The target is a MafI family immunity protein from Gottfriedia.

Target sequence: MNLNSQIKNIVEGMSELSKNDIQAINELLVHDEWGVALEHLCASLIEDNINISNEQFIEIRNIGEKMKMESSLWEELNYFIR

Starting antibody Fv, with heavy (H:) and light (L:) chains each numbered sequentially and unprefixed residues belonging to the target: VH: EVQLVESGGGLVQPKGSLKLSCAASGFTLRYAFMNWVRQAPGKGLEWVARISLSVFNYVTYYADSVKDRFTISRDDSQSMLYLQMNNLKTEDTAMYYCVRIFFNYWGQGTSVTVSS VL: DIQMTQSPASLSASVGETVTITCRASGNIKGYLAWFQQKQGKSPQLLVYNANKLADGVPSRFSGSGSGTQYSLKINSLQPEDFGSYYCQHVYSPPYTFGGGTKLEIK

All structures and effects on binding here are computed predictions, not measurements.

Problem, round 1. H:Phe56, in CDR-H2, packs against target Ala43, Ser44 and Glu47. Suppose H:Phe56Leu were present. Would the antibody be predicted to bind more poorly?

Solution. No, it is predicted to bind better, and this design becomes the current lead. Leucine keeps Ala43 and Glu47 and trades Ser44 for His40. Elsewhere, H:Val55 gains contact with Glu39, while H:Tyr31 loses its hydrogen bond to that residue. A smaller, branched side chain may fit this helical surface more comfortably than a ring.

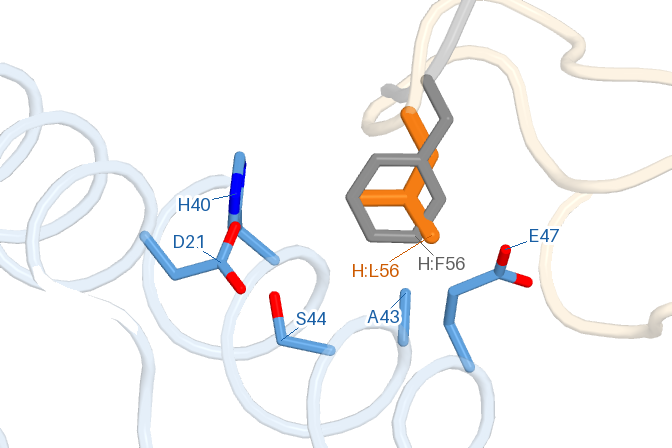
H:Phe56Leu near target His40, Ala43, Ser44 and Glu47, with the old side chain gray, the new one orange and target residues blue. Each close-up shows one of several predicted models, with close polar atoms joined by dashes; the description keeps to bonds found in a majority of the models.

Problem, round 2. H:Tyr31, in CDR-H1, rests against target Glu39, Ser72 and Leu73. Does H:Tyr31Arg make the modelled association less stable?

Solution. Yes, far less stable in the model, so tyrosine stays. No reliable bound arrangement emerges, leaving no new contacts to interpret. Although Glu39 offers an opposite charge, a flexible arginine probably cannot replace the ring's broad surface.

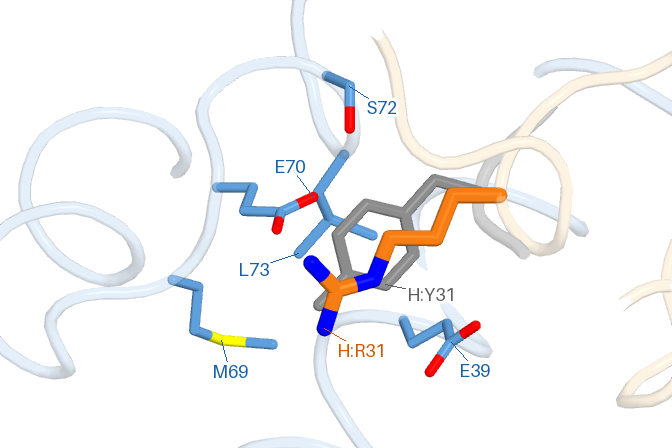
H:Tyr31Arg with target Glu39, Met69, Glu70, Ser72 and Leu73.

Problem, round 3. H:Phe102, in CDR-H3, lies against target Ile46, Tyr79 and Phe80. Would H:Phe102Pro strengthen the predicted grip?

Solution. No, predicted binding stays roughly where it was, and the change is not kept. Proline touches Glu76 and Tyr79 but gives up Ile46 and Phe80. Its rigid backbone might offset the lost hydrophobic contact, though the contacts alone do not explain the tie.

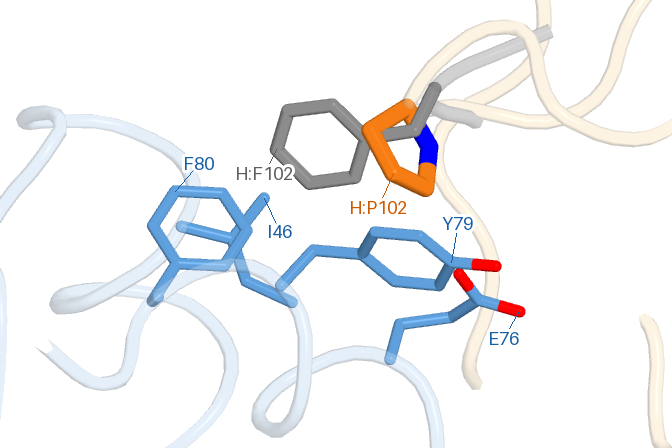
H:Phe102Pro with target Ile46, Glu76, Tyr79 and Phe80.

Problem, round 4. L:Gly31, in CDR-L1, only grazes target Arg82. Describe the predicted binding consequence of L:Gly31Tyr.

Solution. None. The current lead stands. Tyrosine finds no lasting contact with the target, so the added ring presumably has little to contribute from this position.

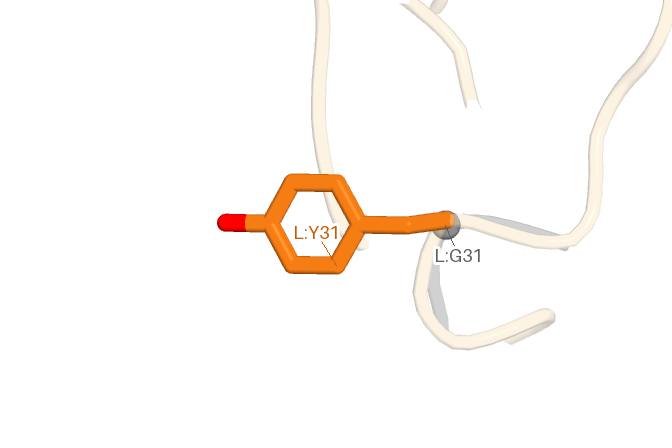
L:Gly31Tyr, with no target residue close enough to be drawn.

Problem, round 5. H:Arg30, in CDR-H1, forms a salt bridge with target Glu39. Suppose H:Arg30Ile were present. Would a poorer binder be expected?

Solution. Yes, a poorer one is expected, and arginine is retained. Isoleucine makes no consistent target contact. H:Tyr31 regains its hydrogen bond to Glu39, but that apparently cannot make up for the missing charge pair.

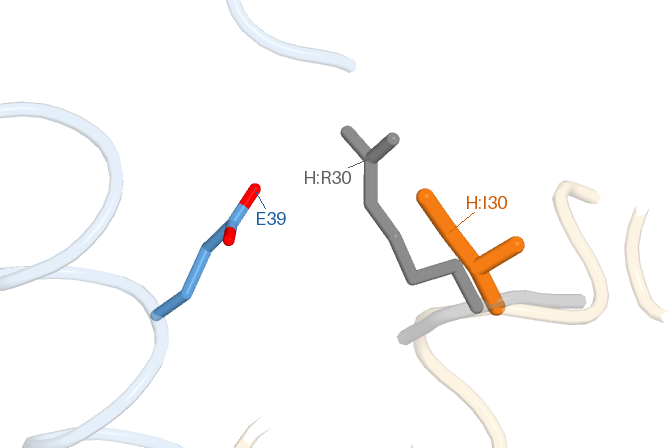
H:Arg30Ile with target Glu39.

Problem, round 6. H:Tyr31 contacts target Glu39, Ser72 and Leu73 in the current lead. Does H:Tyr31Leu make the computed association less stable?

Solution. Yes, the computed association is less stable, and the change is dropped. Leucine still meets Glu39 and Leu73 but misses Ser72. Since it fares less badly than arginine, hydrophobic character seems to supply part of what this site needs, with the larger ring supplying the rest.

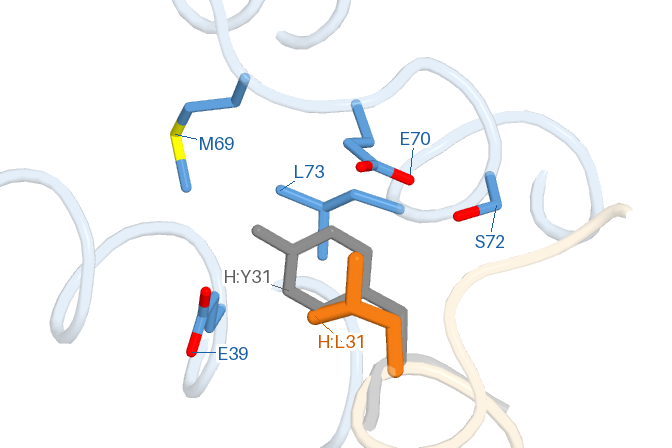
H:Tyr31Leu with target Glu39, Met69, Glu70, Ser72 and Leu73.

Problem, round 7. H:Leu53, in CDR-H2, sits against target Ala43. Would H:Leu53Arg tighten the antibody's modelled hold?

Solution. No, the modelled hold is about the same, so the current lead is unchanged. Arginine also rests on Ala43 and forms no salt bridge. H:Thr28 gains a backbone hydrogen bond to Glu70, H:Tyr31 gains packing with Glu70 and H:Arg30 with Glu39, while H:Leu56 loses His40. These shifts seem to bring no net benefit.

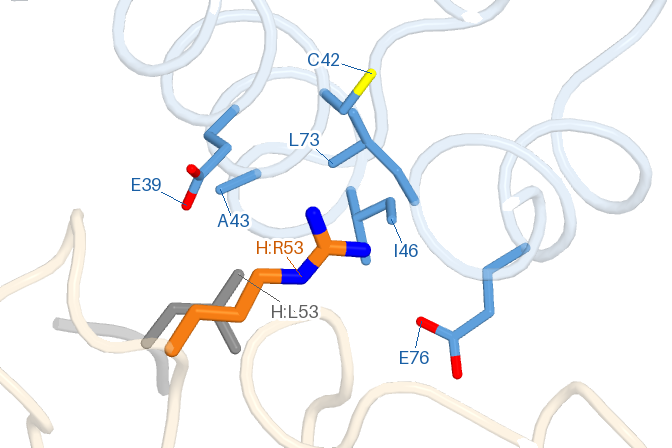
H:Leu53Arg with target Glu39, Cys42, Ala43, Ile46, Leu73 and Glu76.

Problem, round 8. L:Asn50, in CDR-L2, hydrogen-bonds to the backbone of target Tyr79. What is the predicted effect of L:Asn50Trp on binding?

Solution. Decline. Asparagine stays. Tryptophan preserves the hydrogen bond and adds packing against target Asn49 and Phe80, so the contacts do not account for the loss. The bulky ring may be awkward to accommodate where a small polar side chain suffices.

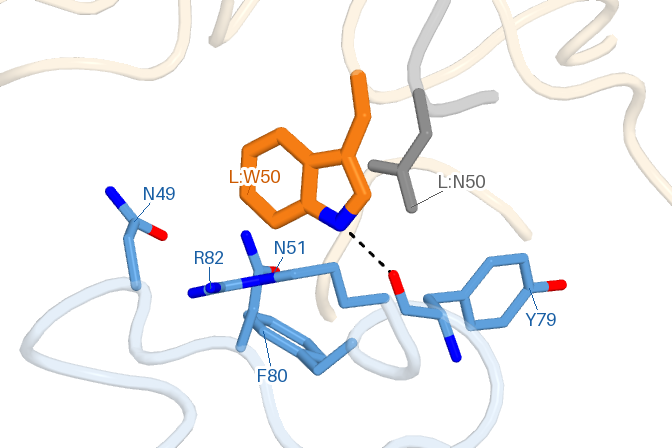
L:Asn50Trp with target Asn49, Asn51, Tyr79, Phe80 and Arg82.

Problem, round 9. H:Asn104, in CDR-H3, makes a hydrogen bond with target Tyr79. Suppose H:Asn104Ala were present. Would the model make this a poorer binder?

Solution. No, the model makes it a better one, and it becomes the current lead, carrying H:Phe56Leu along. Alanine hardly reaches Tyr79, and H:Leu56 loses contact with His40, so the gain is not evident from the contacts. Perhaps the hydrogen bond did not repay the cost of stripping water from asparagine, or alanine lets the loop settle better.

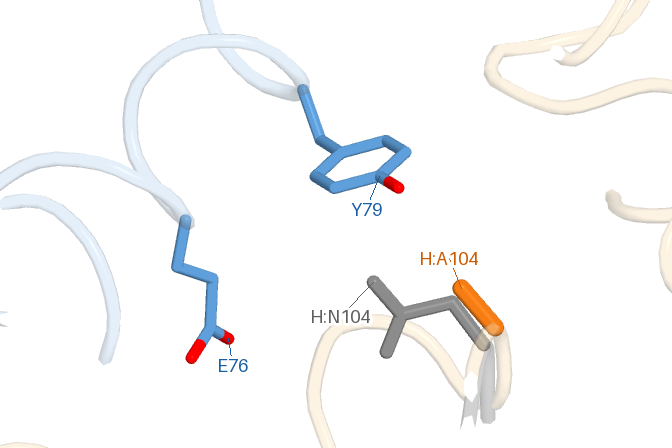
H:Asn104Ala with target Glu76 and Tyr79.

Problem, round 10. H:Ser52, in CDR-H2, just brushes target Glu47. Does H:Ser52His make the predicted association less stable?

Solution. Yes, the predicted association is much less stable, and serine is kept. Histidine both packs against Glu47 and hydrogen-bonds to it, and H:Tyr31 regains its bond to Glu39. Those additions do not explain the drop. One possibility is crowding, since H:Phe33, H:Arg50 and H:Leu56 already gather around Glu47.

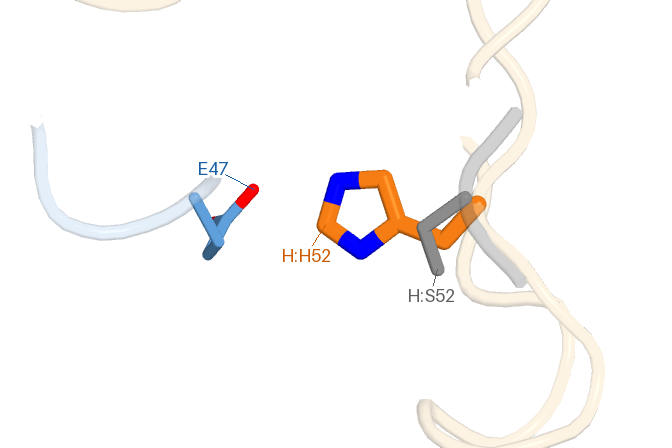
H:Ser52His with target Glu47.

Problem, round 11. H:Arg30 pairs its positive charge with target Glu39. Would H:Arg30Asn strengthen the computed grip?

Solution. No, it greatly weakens the computed grip and is discarded. Asparagine holds no stable target contact, and H:Thr28 loses its backbone hydrogen bond to Ser72, although H:Tyr31 again bonds to Glu39. With both isoleucine and asparagine falling short, arginine's reach and charge are probably what matter.

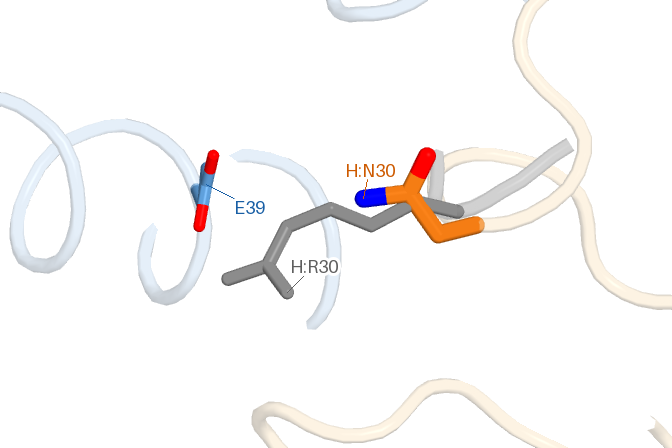
H:Arg30Asn with target Glu39.

Problem, round 12. H:Thr28, in CDR-H1, hydrogen-bonds through its backbone to target Ser72. Give a verdict on the expected binding consequence of H:Thr28Leu.

Solution. None. Threonine remains. Leucine keeps the backbone bond and adds packing against Glu70, while Glu39 gains a hydrogen bond from H:Tyr31 and loses contact with H:Val55. A bond made by the backbone can survive a side-chain swap, which may explain the tolerance.

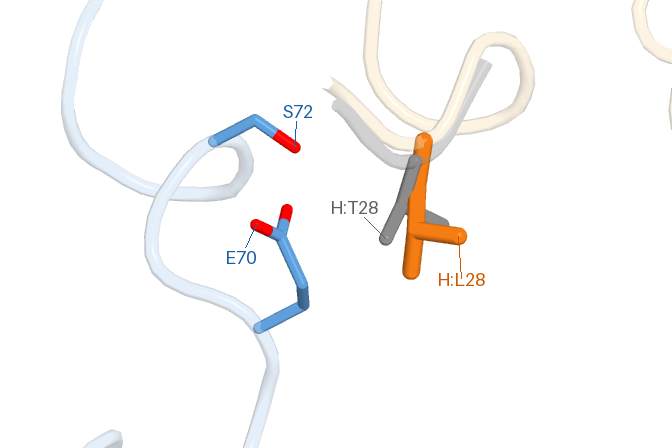
H:Thr28Leu with target Glu70 and Ser72.

Problem, round 13. H:Leu56 now packs against target Ala43 and Glu47. Suppose H:Leu56Tyr were present. Would predicted binding be poorer?

Solution. Yes, it is predicted to be poorer, so leucine stays. Tyrosine keeps both contacts, adds Ser44 and hydrogen-bonds to Asp21. H:Tyr31 bonds to Glu39, but H:Val55 loses its contact there. Phenylalanine also trailed leucine and also lacked that H:Val55 contact, suggesting that a ring here keeps the loop from seating well.

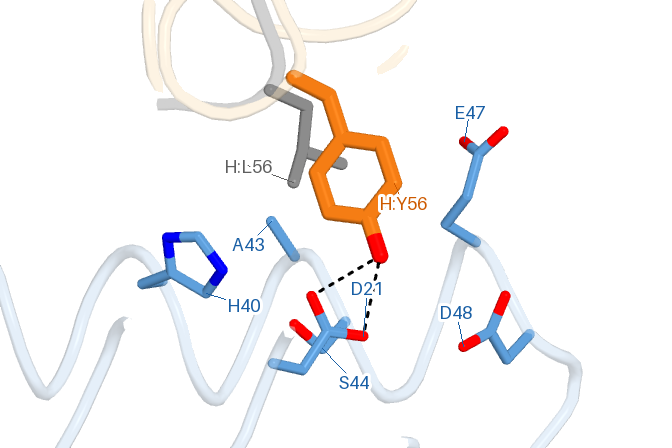
H:Leu56Tyr with target Asp21, His40, Ala43, Ser44, Glu47 and Asp48.

Problem, round 14. H:Leu53 leans on target Ala43. Does H:Leu53Thr make the modelled association less stable?

Solution. No, the modelled association becomes more stable, and the change joins H:Phe56Leu and H:Asn104Ala in the current lead. Threonine scarcely meets Ala43, but H:Arg30 gains packing with Glu39 and H:Leu56 recovers His40. Framework residue H:Tyr61 loses its hydrogen bond to Glu47, and H:Ile101 loses contact with Glu76. Since leucine and arginine performed alike, a shorter side chain may help by letting its neighbours settle against the helix.

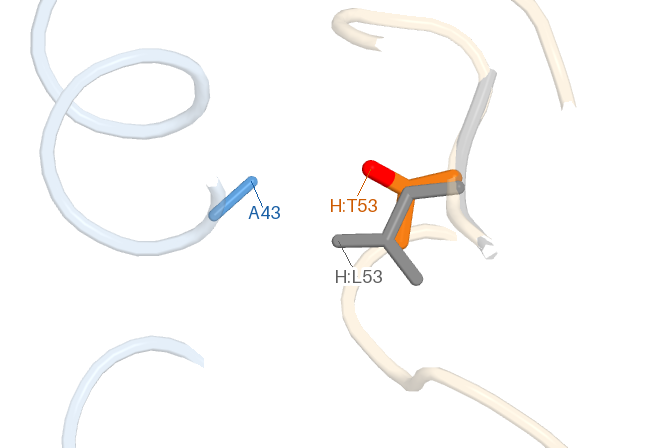
H:Leu53Thr with target Ala43.

Problem, round 15. H:Tyr31 now spans target Glu39, Met69, Glu70, Ser72 and Leu73. Would H:Tyr31Lys be expected to strengthen the grip?

Solution. No, the expected grip is far weaker, and tyrosine is retained. As with arginine, the model cannot place the antibody with confidence. Despite the two glutamates, this patch appears to need a broad, largely nonpolar surface more than a positive charge.

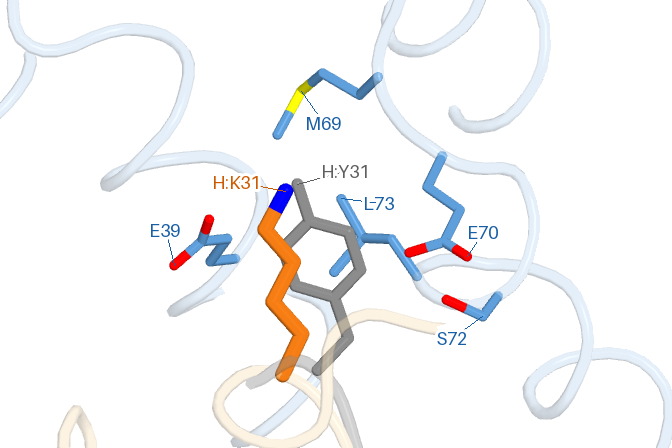
H:Tyr31Lys with target Glu39, Met69, Glu70, Ser72 and Leu73.

Problem, round 16. H:Phe33, in CDR-H1, covers target Ala43, Ile46 and Glu47. Sum up the predicted binding consequence of H:Phe33Ile.

Solution. Decline. The predicted loss is large, and phenylalanine stays. Isoleucine reaches only Ile46. Hydrogen bonds appear from H:Ser52 and H:Tyr61 to Glu47, and from the L:Val91 backbone to target Asn49, but they do not seem to replace the ring's coverage of the helix.

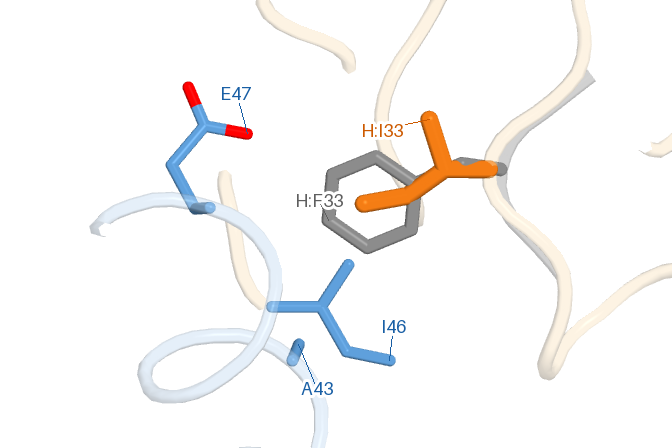
H:Phe33Ile with target Ala43, Ile46 and Glu47.

Problem, round 17. L:Ser93, in CDR-L3, makes only glancing contact with target Asn49. Suppose L:Ser93Asn were present. Would the predicted binder be a poorer one?

Solution. No, it is predicted to be about as good as before, and the change is not adopted. Asparagine touches target Asn49 just as lightly, so this side chain probably contributes little either way.

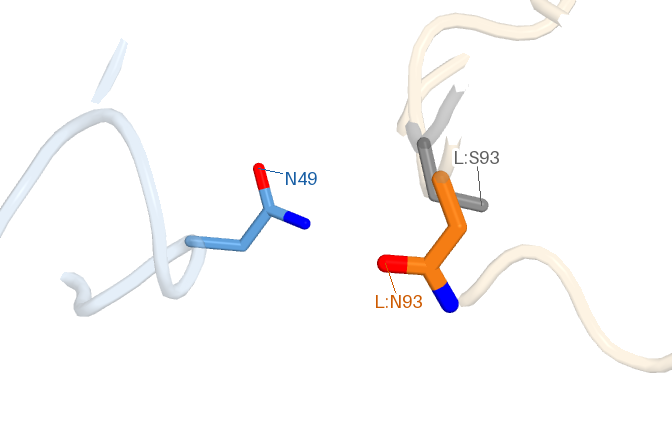
L:Ser93Asn with target Asn49.

The best design is the one from round 14, combining H:Phe56Leu, H:Asn104Ala and H:Leu53Thr. It has a confidently modelled interface and is predicted to bind far better than the starting antibody.

Its sequence: VH: EVQLVESGGGLVQPKGSLKLSCAASGFTLRYAFMNWVRQAPGKGLEWVARISTSVLNYVTYYADSVKDRFTISRDDSQSMLYLQMNNLKTEDTAMYYCVRIFFAYWGQGTSVTVSS VL: DIQMTQSPASLSASVGETVTITCRASGNIKGYLAWFQQKQGKSPQLLVYNANKLADGVPSRFSGSGSGTQYSLKINSLQPEDFGSYYCQHVYSPPYTFGGGTKLEIK

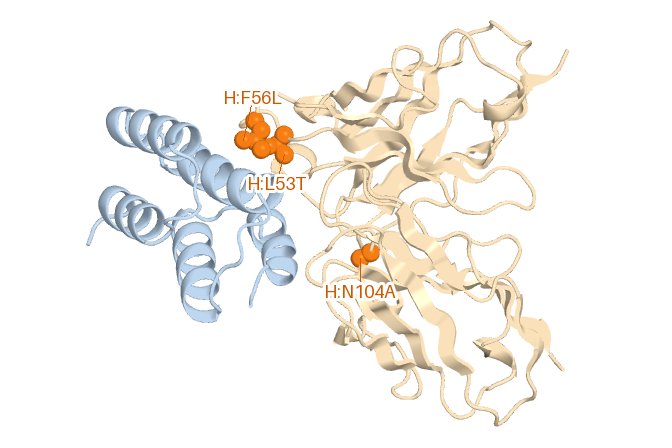
The whole final complex, with the target pale blue, the binder pale orange and side chains that differ from the start shown as orange spheres.

For this target, the predictions favor two aromatic anchors: H:Tyr31 across Glu39, Met69, Glu70, Ser72 and Leu73, and H:Phe33 over Ala43, Ile46 and Glu47. They also favor a long, positive side chain at H:30 to pair with Glu39. H:Arg50 and H:Arg100 form further salt bridges with Glu47 and Glu76, though neither was varied. Around target Tyr79 and Phe80, H:102 accepts phenylalanine or proline, and L:50 prefers asparagine to tryptophan.

Elsewhere the predictions favor modest side chains: leucine at H:56, threonine at H:53, serine at H:52 and alanine at H:104. The changes tried at H:28, L:31 and L:93 make little difference. They argue against a positive charge at H:31, aliphatic replacements for either anchor, neutral replacements for H:Arg30, and rings at H:52, H:56 or L:50, even when those rings add contacts.